The target was a CASTOR ACT domain-containing protein, possibly a single domain of it, with the sequence: MANHNPRDYFRNGTVYVWKETFAVVKAKRPLSGSFAIVHDRKETNEITAVIDQTKLEAHKEDIIEFDGDWKIITFDMILPLDMVGWLAEITDEFAEEGISILVLSSYSTDHVLVQSYDLKKAIKKLESLGSRVTEK

The starting design was a 79-residue minibinder: SERIERLLERMPDLLERFAERAIEEAAEVADGDVVDLPIDDDEISLTATREGDRAVLQATASVGNVRIAFAILPEQPLS

The two are predicted to dock like this:
């Protein structure tokens, strides 16, 4: 059945928050066990890694700097063609509220990272848009 | 909102268009090295990274407080 209302689609999908707290790290090289690795062409010899912040000490020799206390919200759902618009709307509303975010996207699974102190506000916003958010 | 939506639509398309070149460039560098892929786009950066005998291709963009990364892992290994 085609989605006439994006909120109806979210009721059928899975949105969850990871129990771990993560750090966004600038690193000299990829870190084993990372949740994600991001390369930006403007950063020579540096990468951005997202890792469980309890593992920062194990990687300290390769870490240039880090920013801790991030939470990950995962949108794990079967998407119609207009899901890009729905994710973009949520992302835009967070940005309008001054919430710093990192969006990690692929063909099937999207993640939005927010700082821990913004998590309740982010969940409340998602719920107002029709999402049911659980902890995993 | 329209700007972020267009970015999310364009990023996978750009990665697909440049995938073969990205794989070729990644094959020429050492394990763990990153290659920038210059493209004619003001908003999106493309990179390829060599991870062992595989390439990881990424598109990145920023709009205000939002950073976006879109990644693919081609099935073909580097020789």
């Amino acid at each position: 059945m085609a989605n006439h209302n994006p909120r109806d689609y979210f009721r059928n999908g899975t949105v969850y928050v990871w129990k771990e707290t993560f750090a966004v790290v600038k690193a000299k090289r990829p870190l084993s066990g990372s949740f994600a690795i991001v390369h930006d062409r403007k950063e020579t010899n540096e990468i951005t890694a997202v890792i469980d912040q309890t593992k920062l000490e194990a990687h300290k020799e390769d870490i240039i700097e880090f920013d801790g206390d991030w939470k990950i919200i995962t949108f794990d759902m079967i998407l119609p063609l207009d899901m890009v618009g729905w994710l973009a709307e949520i992302t835009d509303e967070f940005a309008e509220e001054g919430i710093s975010i990192l969006v990690l996207s692929s063909y099937s699974t999207d993640h939005v990272l927010v700082q821990s102190y913004d998590l309740k506000k982010a969940i409340k916003k998602l719920e107002s848009l029709g999402s049911r958010v659980t902890e995993k | 909102s329209e700007r972020i939506e267009r970015l999310l639509e364009r990023m996978p398309d750009l990665l697909e268009r440049f995938a073969e070149r990205a794989i070729e460039e990644a094959a020429e560098v050492a394990d763990g090295d990153v290659v920038d892929l210059p493209i004619d786009d003001d908003e999106i950066s493309l990179t390829a990274t060599r991870e062992g005998d595989r390439a990881v291709l990424q598109a990145t963009a920023s709009v205000g407080n939002v950073r976006i990364a879109f990644a693919i892992l081609p099935e073909q290994p580097l020789s």

The site centred on a target strand, I101 to S105. On one side lay a helix bearing V84, L87, A88 and T91, with D82 nearby, and on the other lay the stretch from I37 to E43. In the starting model, binder strand 4 paired with the target strand through backbone hydrogen bonds, binder helix 1 rested against the target helix, and the remaining binder strands faced target I37 to R41. All structures and binding effects below were computed from a model of the interface, and none was measured. Each trial mutated the incumbent, the best binder design up to that point.

Trial 1 combined P12Y in helix 1, Q58T in strand 3 and P74R in strand 4. P12 had grazed target Y107, Q58 had touched target V38 and hydrogen-bonded to the backbone of I37 and H39, and P74 had no stable contact. The variant was predicted to bind far more tightly and became the incumbent. Y12 lay against target V84 and L87 and hydrogen-bonded to S105, whereas T58 kept only marginal contact. The pose shifted, bringing binder I68 onto target T91 and I101 and giving up contacts with target H39. An aromatic ring covering a hydrophobic patch was a plausible source of the gain, although no mutation was tested alone.

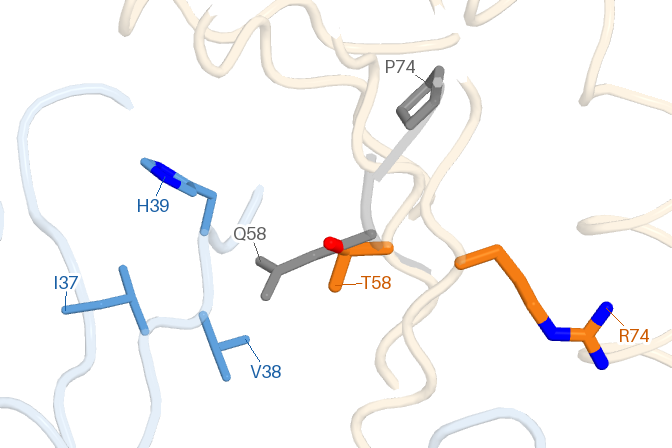
Q58T and P74R with target I37, V38 and H39, showing old side chains in gray, new ones in orange and target residues in blue. The close-ups each come from a single predicted structure, whose polar contacts are dashed; the description keeps to bonds found in a majority of the models.

Trial 2 made G64E, at a loop position without stable target contact, and R67G in strand 4, where the arginine now held target I101 only through its backbone. The pair came out ahead in the prediction and was carried forward. G67 kept the backbone bond and E64 found no partner, so the contacts did not explain the improvement.

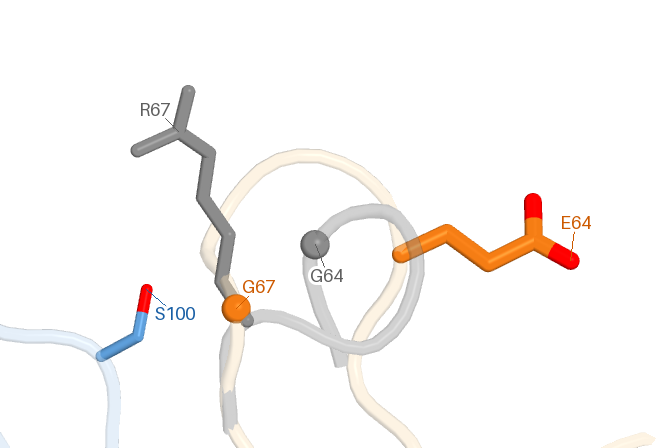
R67G and G64E, shown with target S100.

Trial 3 introduced T47S in strand 2 and G67D. T47 had hydrogen-bonded to the backbone of target H39, and G67 to that of target I101. These mutations were expected to reduce affinity and were dropped. S47 touched target R41 instead, while D67 added a hydrogen bond to target S100. Losing the H39 bond, or partly desolvating an aspartate, may have outweighed that addition.

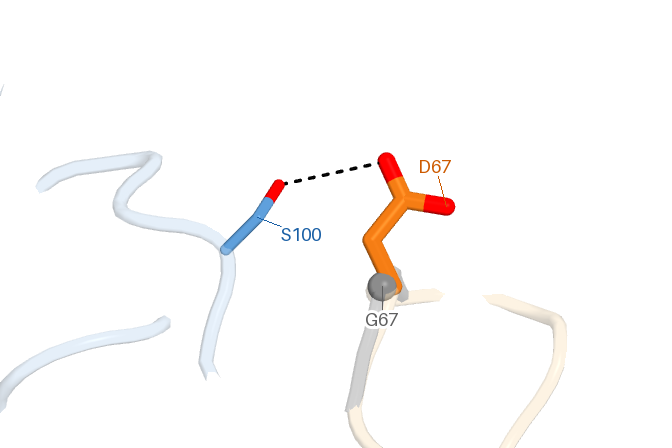
G67D beside target S100.

Trial 4 tested L8F and E9R in helix 1 with L73F in strand 4. L8 had contacted target V84, L87 and A88, E9 had touched target V84, and L73 had paired with the backbone of target S105. Predicted binding was much weaker, and the incumbent stood. F8 lost target V84, although R9 formed a salt bridge with target D82 and F73 reached target V38 and L104. One or both phenylalanines may have fitted poorly despite the added contacts.

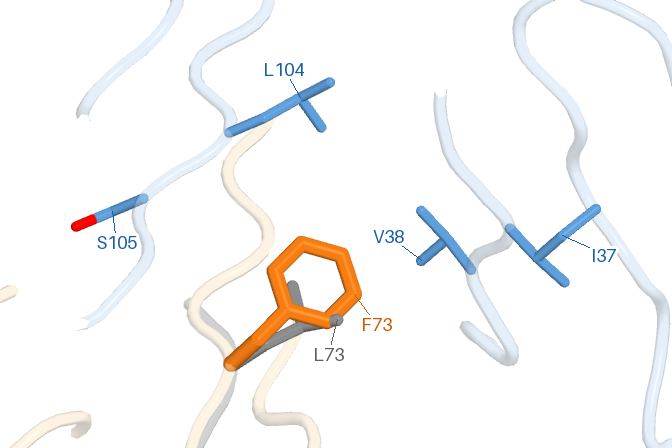
L73F with target I37, V38, L104 and S105.

In trial 5, Y12R replaced the ring then resting on target M83, V84 and L87, and R74G removed a side chain that skimmed target S106 and Y107. The variant fell far behind in the prediction and was discarded. It could not be placed reliably on the target. Putting a charge on a hydrophobic patch was a likely cost, though glycine could also have loosened strand 4.

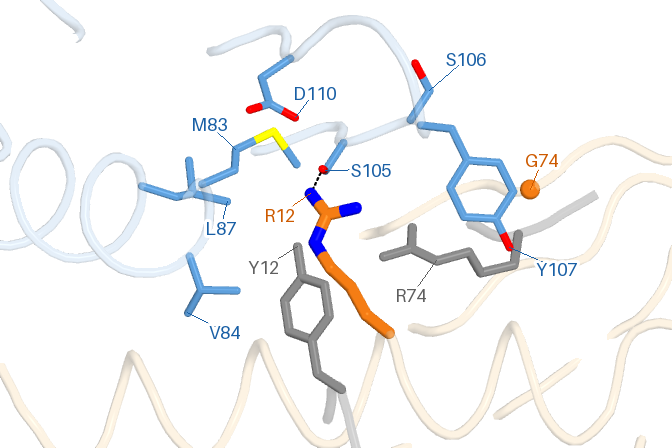
Y12R and R74G with target M83, V84, L87 and S105 to Y107.

Trial 6 paired E9R with the loop mutation V66L. E9 had leaned on target V84, while V66 had no persistent contact. This design was predicted to bind more tightly and took over as the incumbent. R9 retained target V84 and formed a salt bridge with D82, and L66 made no stable contact. Binder E5 gained target A88 and binder Y12 regained its bond to target S105, although helix 1 lost some other packing. Exchanging an acid for a base near D82 probably helped, which also suggested that the phenylalanines had caused the loss in trial 4.

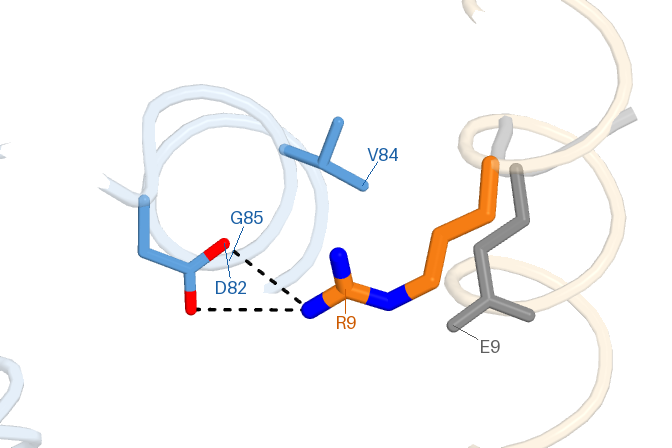
E9R with target D82, V84 and G85.

Trial 7 made E5D in helix 1 and D36N in strand 1. E5 had touched target A88 close to the like-charged D82, and D36 had contacted target K42 and bonded to its backbone, close to the acidic E43. Expected affinity was essentially unchanged, so neither mutation was kept. D5 only brushed the target helix, and N36 preserved the hydrogen bond. Reduced repulsion may have offset reduced packing.

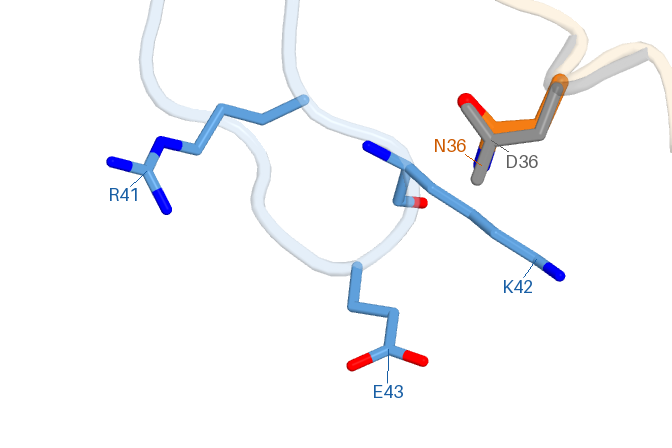
D36N with target R41, K42 and E43.

Trial 8 combined S1R at the N terminus with T49Q in strand 2. The backbone of S1 had hydrogen-bonded to target D92, and T49 had rested on target H39. The variant was predicted to bind far more weakly and was set aside. R1 scarcely reached D92 despite its opposite charge, while Q49 added a hydrogen bond to H39. The lost terminal bond may have mattered, but the contacts did not readily account for so large a drop.

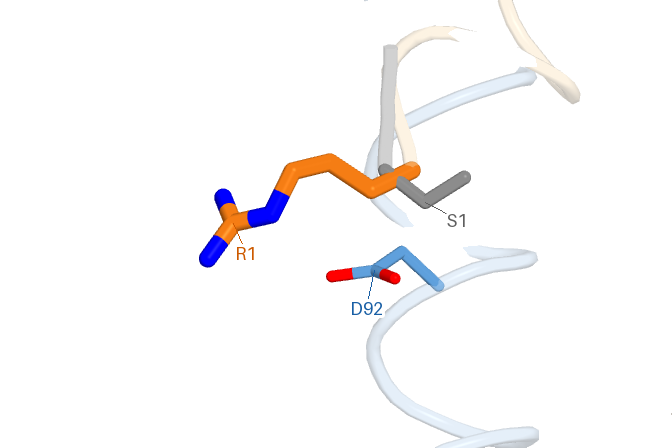
S1R beside target D92.

Trial 9 introduced R9P and the strand 4 mutation I72R. R9 had engaged target D82 and V84, and I72 had lain against target S105. Together they were expected to reduce affinity sharply, and the incumbent remained. No dependable binding mode emerged. Proline could not supply the salt bridge and probably disturbed helix 1, while arginine may have been a poor fit beside the paired strands.

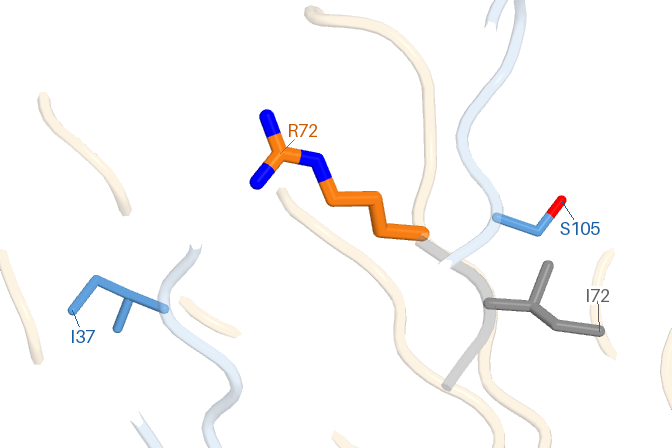
I72R with target I37 and S105, the variant overlaid on the earlier design's pose.

In trial 10, R9A removed the same partner of target D82 and V84, and I68D replaced a strand 4 side chain seated on target T91 and I101. The design came out behind in the prediction and was not retained. A9 made only a glancing contact with V84. D68 still touched I101 and bonded to its backbone, but it lost T91, and binder G67 no longer paired with I101. Both the missing salt bridge and the charge in a largely nonpolar spot were plausible costs.

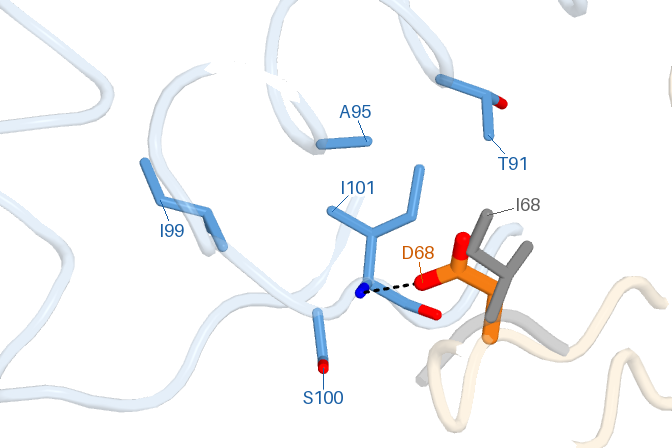
I68D with target T91, A95 and I99 to I101.

Trial 11 tested V34K in strand 1 with L73V. V34 had touched target H39 and K42, and L73 had made its backbone bond to target S105. Predicted binding stayed about level, leaving the incumbent in place. K34 hydrogen-bonded to the backbone of target D40 and E46, while binder E51 gained a bond to target H39 and binder T47 lost one. V73 kept the strand pairing. The new polar bonds may have offered little over bonds to water.

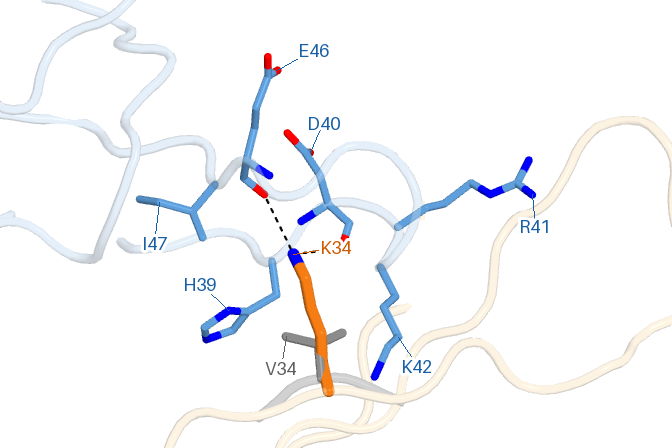
V34K with target H39 to K42, E46 and I47.

Trial 12 brought together D36E, G67D and R74F. The original residues had contacted target K42, the backbone of target I101 and target Y107, respectively. Weaker binding was predicted, and the mutations were dropped. E36 formed a salt bridge with target R41, D67 again bonded to target S100, and F74 lost Y107. Aspartate at 67 had now appeared in two losing variants, making it a suspect, although the lost contact at 74 could also have contributed.

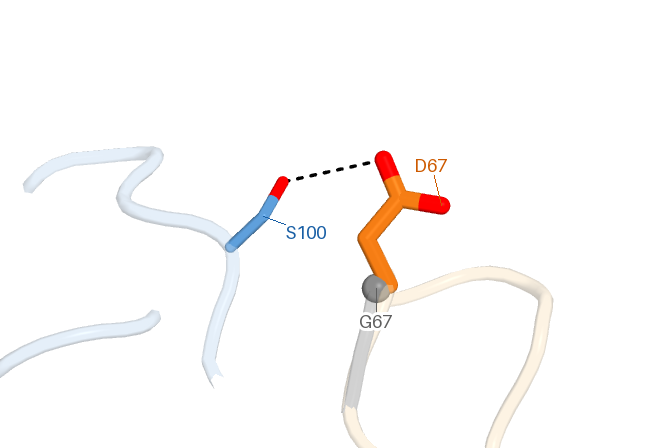
G67D, shown with target S100.

Trial 13 comprised T49M and the strand 4 mutations A69L and L73H. T49 had touched target H39, while the backbone of A69 had paired with target I101 and V103, and that of L73 with target S105. The set was expected to reduce affinity and was not adopted. All those contacts survived, and L69 added one with target L102. Binder T47 lost its bond to H39 as binder S45 gained one to target R41. The extra bulk may have nudged the binder sheet out of position.

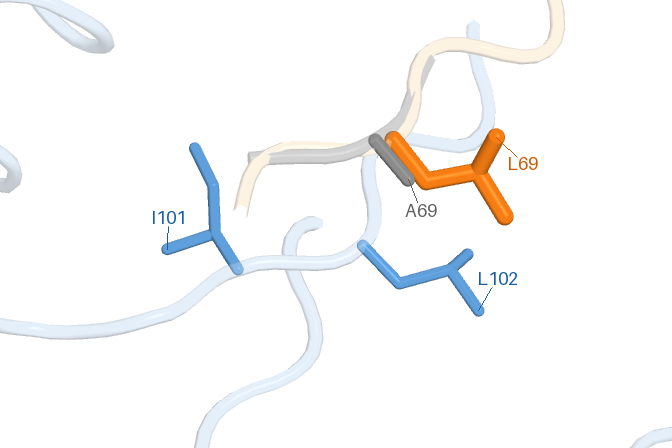
A69L with target I101 and L102.

Trial 14 altered three hydrophobic residues through I4K, V34A and I72L. I4 in helix 1 had sat on target A88 and T91, V34 on target H39 and K42, and I72 on target S105. The prediction put this variant far behind the incumbent, which was kept. Its placement on the target was uncertain. Lysine was probably ill suited to the uncharged helix face, though its effect could not be separated from the other two.

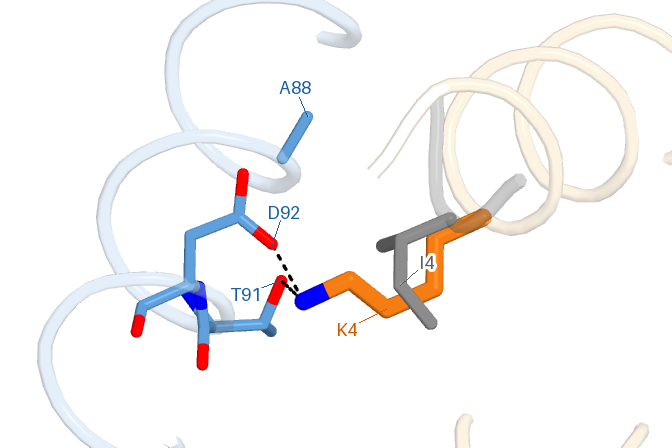
I4K with target A88, T91 and D92.

Trial 15 paired D36E with L73A, at positions that had bonded to the backbone of target K42 and S105, respectively. There was no appreciable change in predicted affinity, and the incumbent stayed. E36 touched K42 without the hydrogen bond, and A73 preserved the strand pairing. As in trial 11, position 73 appeared to act mainly through its backbone. The result also made D36E a less likely cause of the loss in trial 12.

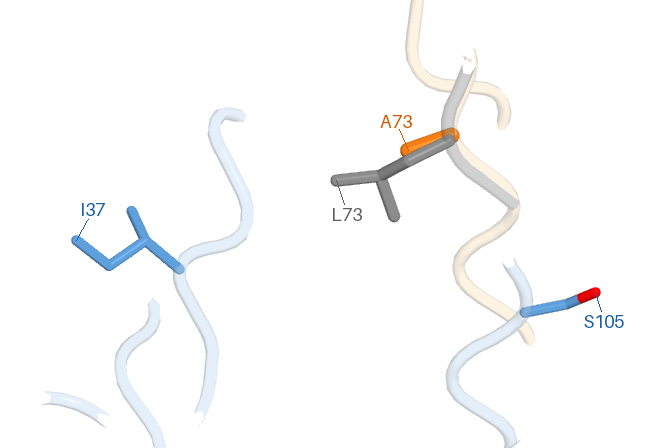
L73A with target I37 and S105.

Trial 16 made E5M and T49L. E5 had rested on target A88 near D82, and T49 on target H39. The variant was predicted to bind more weakly and was discarded. M5 spread over target V84, G85 and A88, and L49 kept H39, but binder R9 lost its salt bridge to D82. That loss was one possible cause. Another was enlarging residue 49, as in trials 8 and 13.

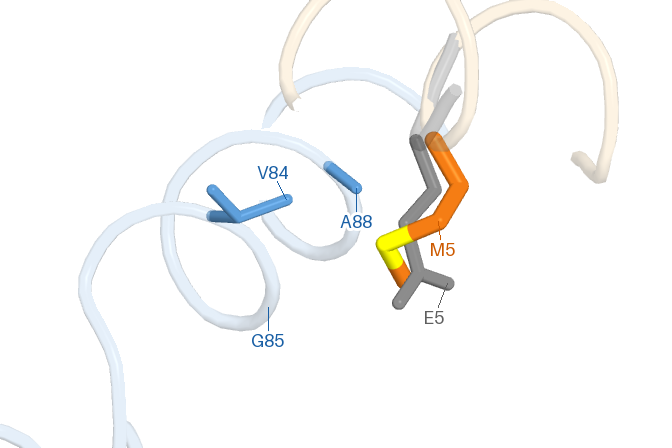
E5M with target V84, G85 and A88.

Trial 17 combined I4L, D36N and G67S. I4 had contacted target A88 and T91, D36 had held target K42, and G67 had paired with target I101. A large reduction in affinity was expected, so none was carried forward. L4 kept only T91, N36 moved to target R41, and S67 touched target S100. Binder E5 also lost A88, and the salt bridge from binder R9 disappeared. Because D36N had been tolerated in trial 7, a reseated helix 1 or a side chain at 67 seemed the likelier cause.

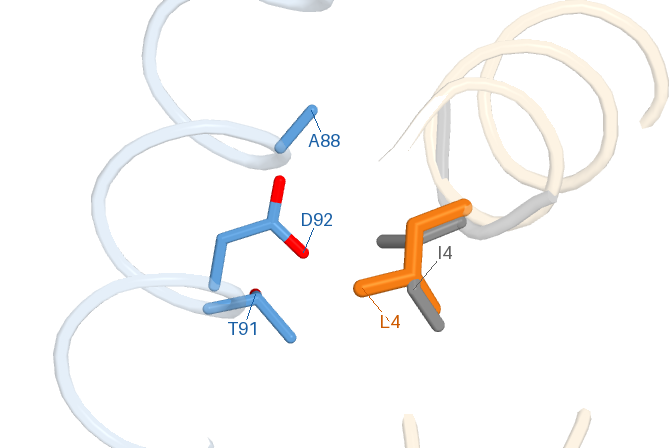
I4L with target A88, T91 and D92.

Trial 18 placed F70K and A71E in the middle of strand 4. F70 had lain on target T91 and V103, while A71 had touched target V38 and paired with the backbone of V103 and S105. The variant came out far behind in the prediction and was rejected. The model settled on no reliable complex. Burying charges among these mostly nonpolar residues probably disfavored the strand pairing.

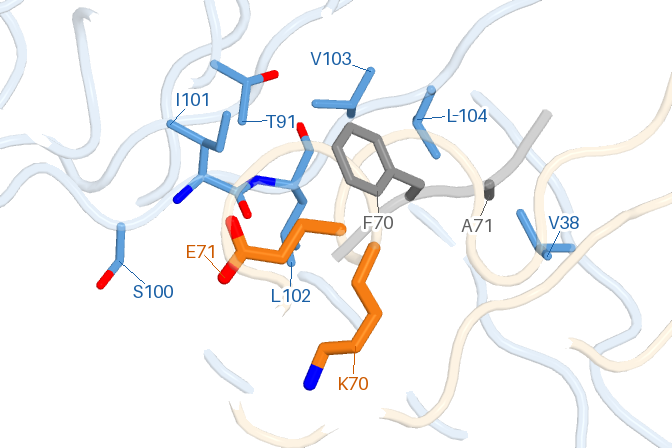
A71E and F70K with target V38, T91 and S100 to L104, the variant overlaid on the earlier design's pose.

The best design overall came from trial 6 and was predicted to bind far more tightly than the start. It carried E9R, P12Y, Q58T, G64E, V66L, R67G and P74R: SERIERLLRRMYDLLERFAERAIEEAAEVADGDVVDLPIDDDEISLTATREGDRAVLTATASVENLGIAFAILREQPLS

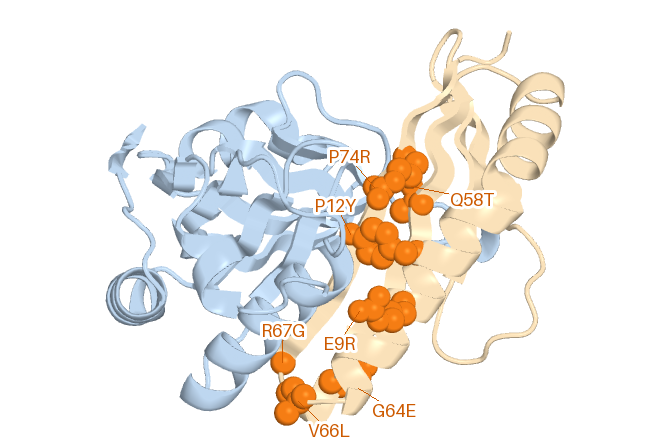
The final complex, with the target in pale blue, the binder in pale orange and side chains that differ from the start as orange spheres.

Taken together, the predictions favored a binder that paired residues 67 to 73 with the target strand from I101 to S105. Since every trial changed several residues, the preferences at single positions remained inferences. Along that strand, they were glycine at 67, hydrophobic I68, F70 and I72, and small alanines at 69 and 71, while 73 tolerated valine or alanine. Helix 1 supplied the other main surface, with I4 and L8 against the target helix, tyrosine at 12 reaching target V84 and S105, and arginine at 9 opposite target D82. Binder positions 34 and 36 accepted some polar substitutions without benefit, and position 49 fared best as a compact threonine beside target H39.

The predictions disfavored designs with a charge at binder position 4, 12, 68, 70, 71 or 72, proline at 9, or added bulk at 8, 49, 67 or 69. Extra polar contacts at the rim did not by themselves signal higher expected affinity, which went instead with intact strand pairing, well-fitted nonpolar side chains and a salt bridge to target D82.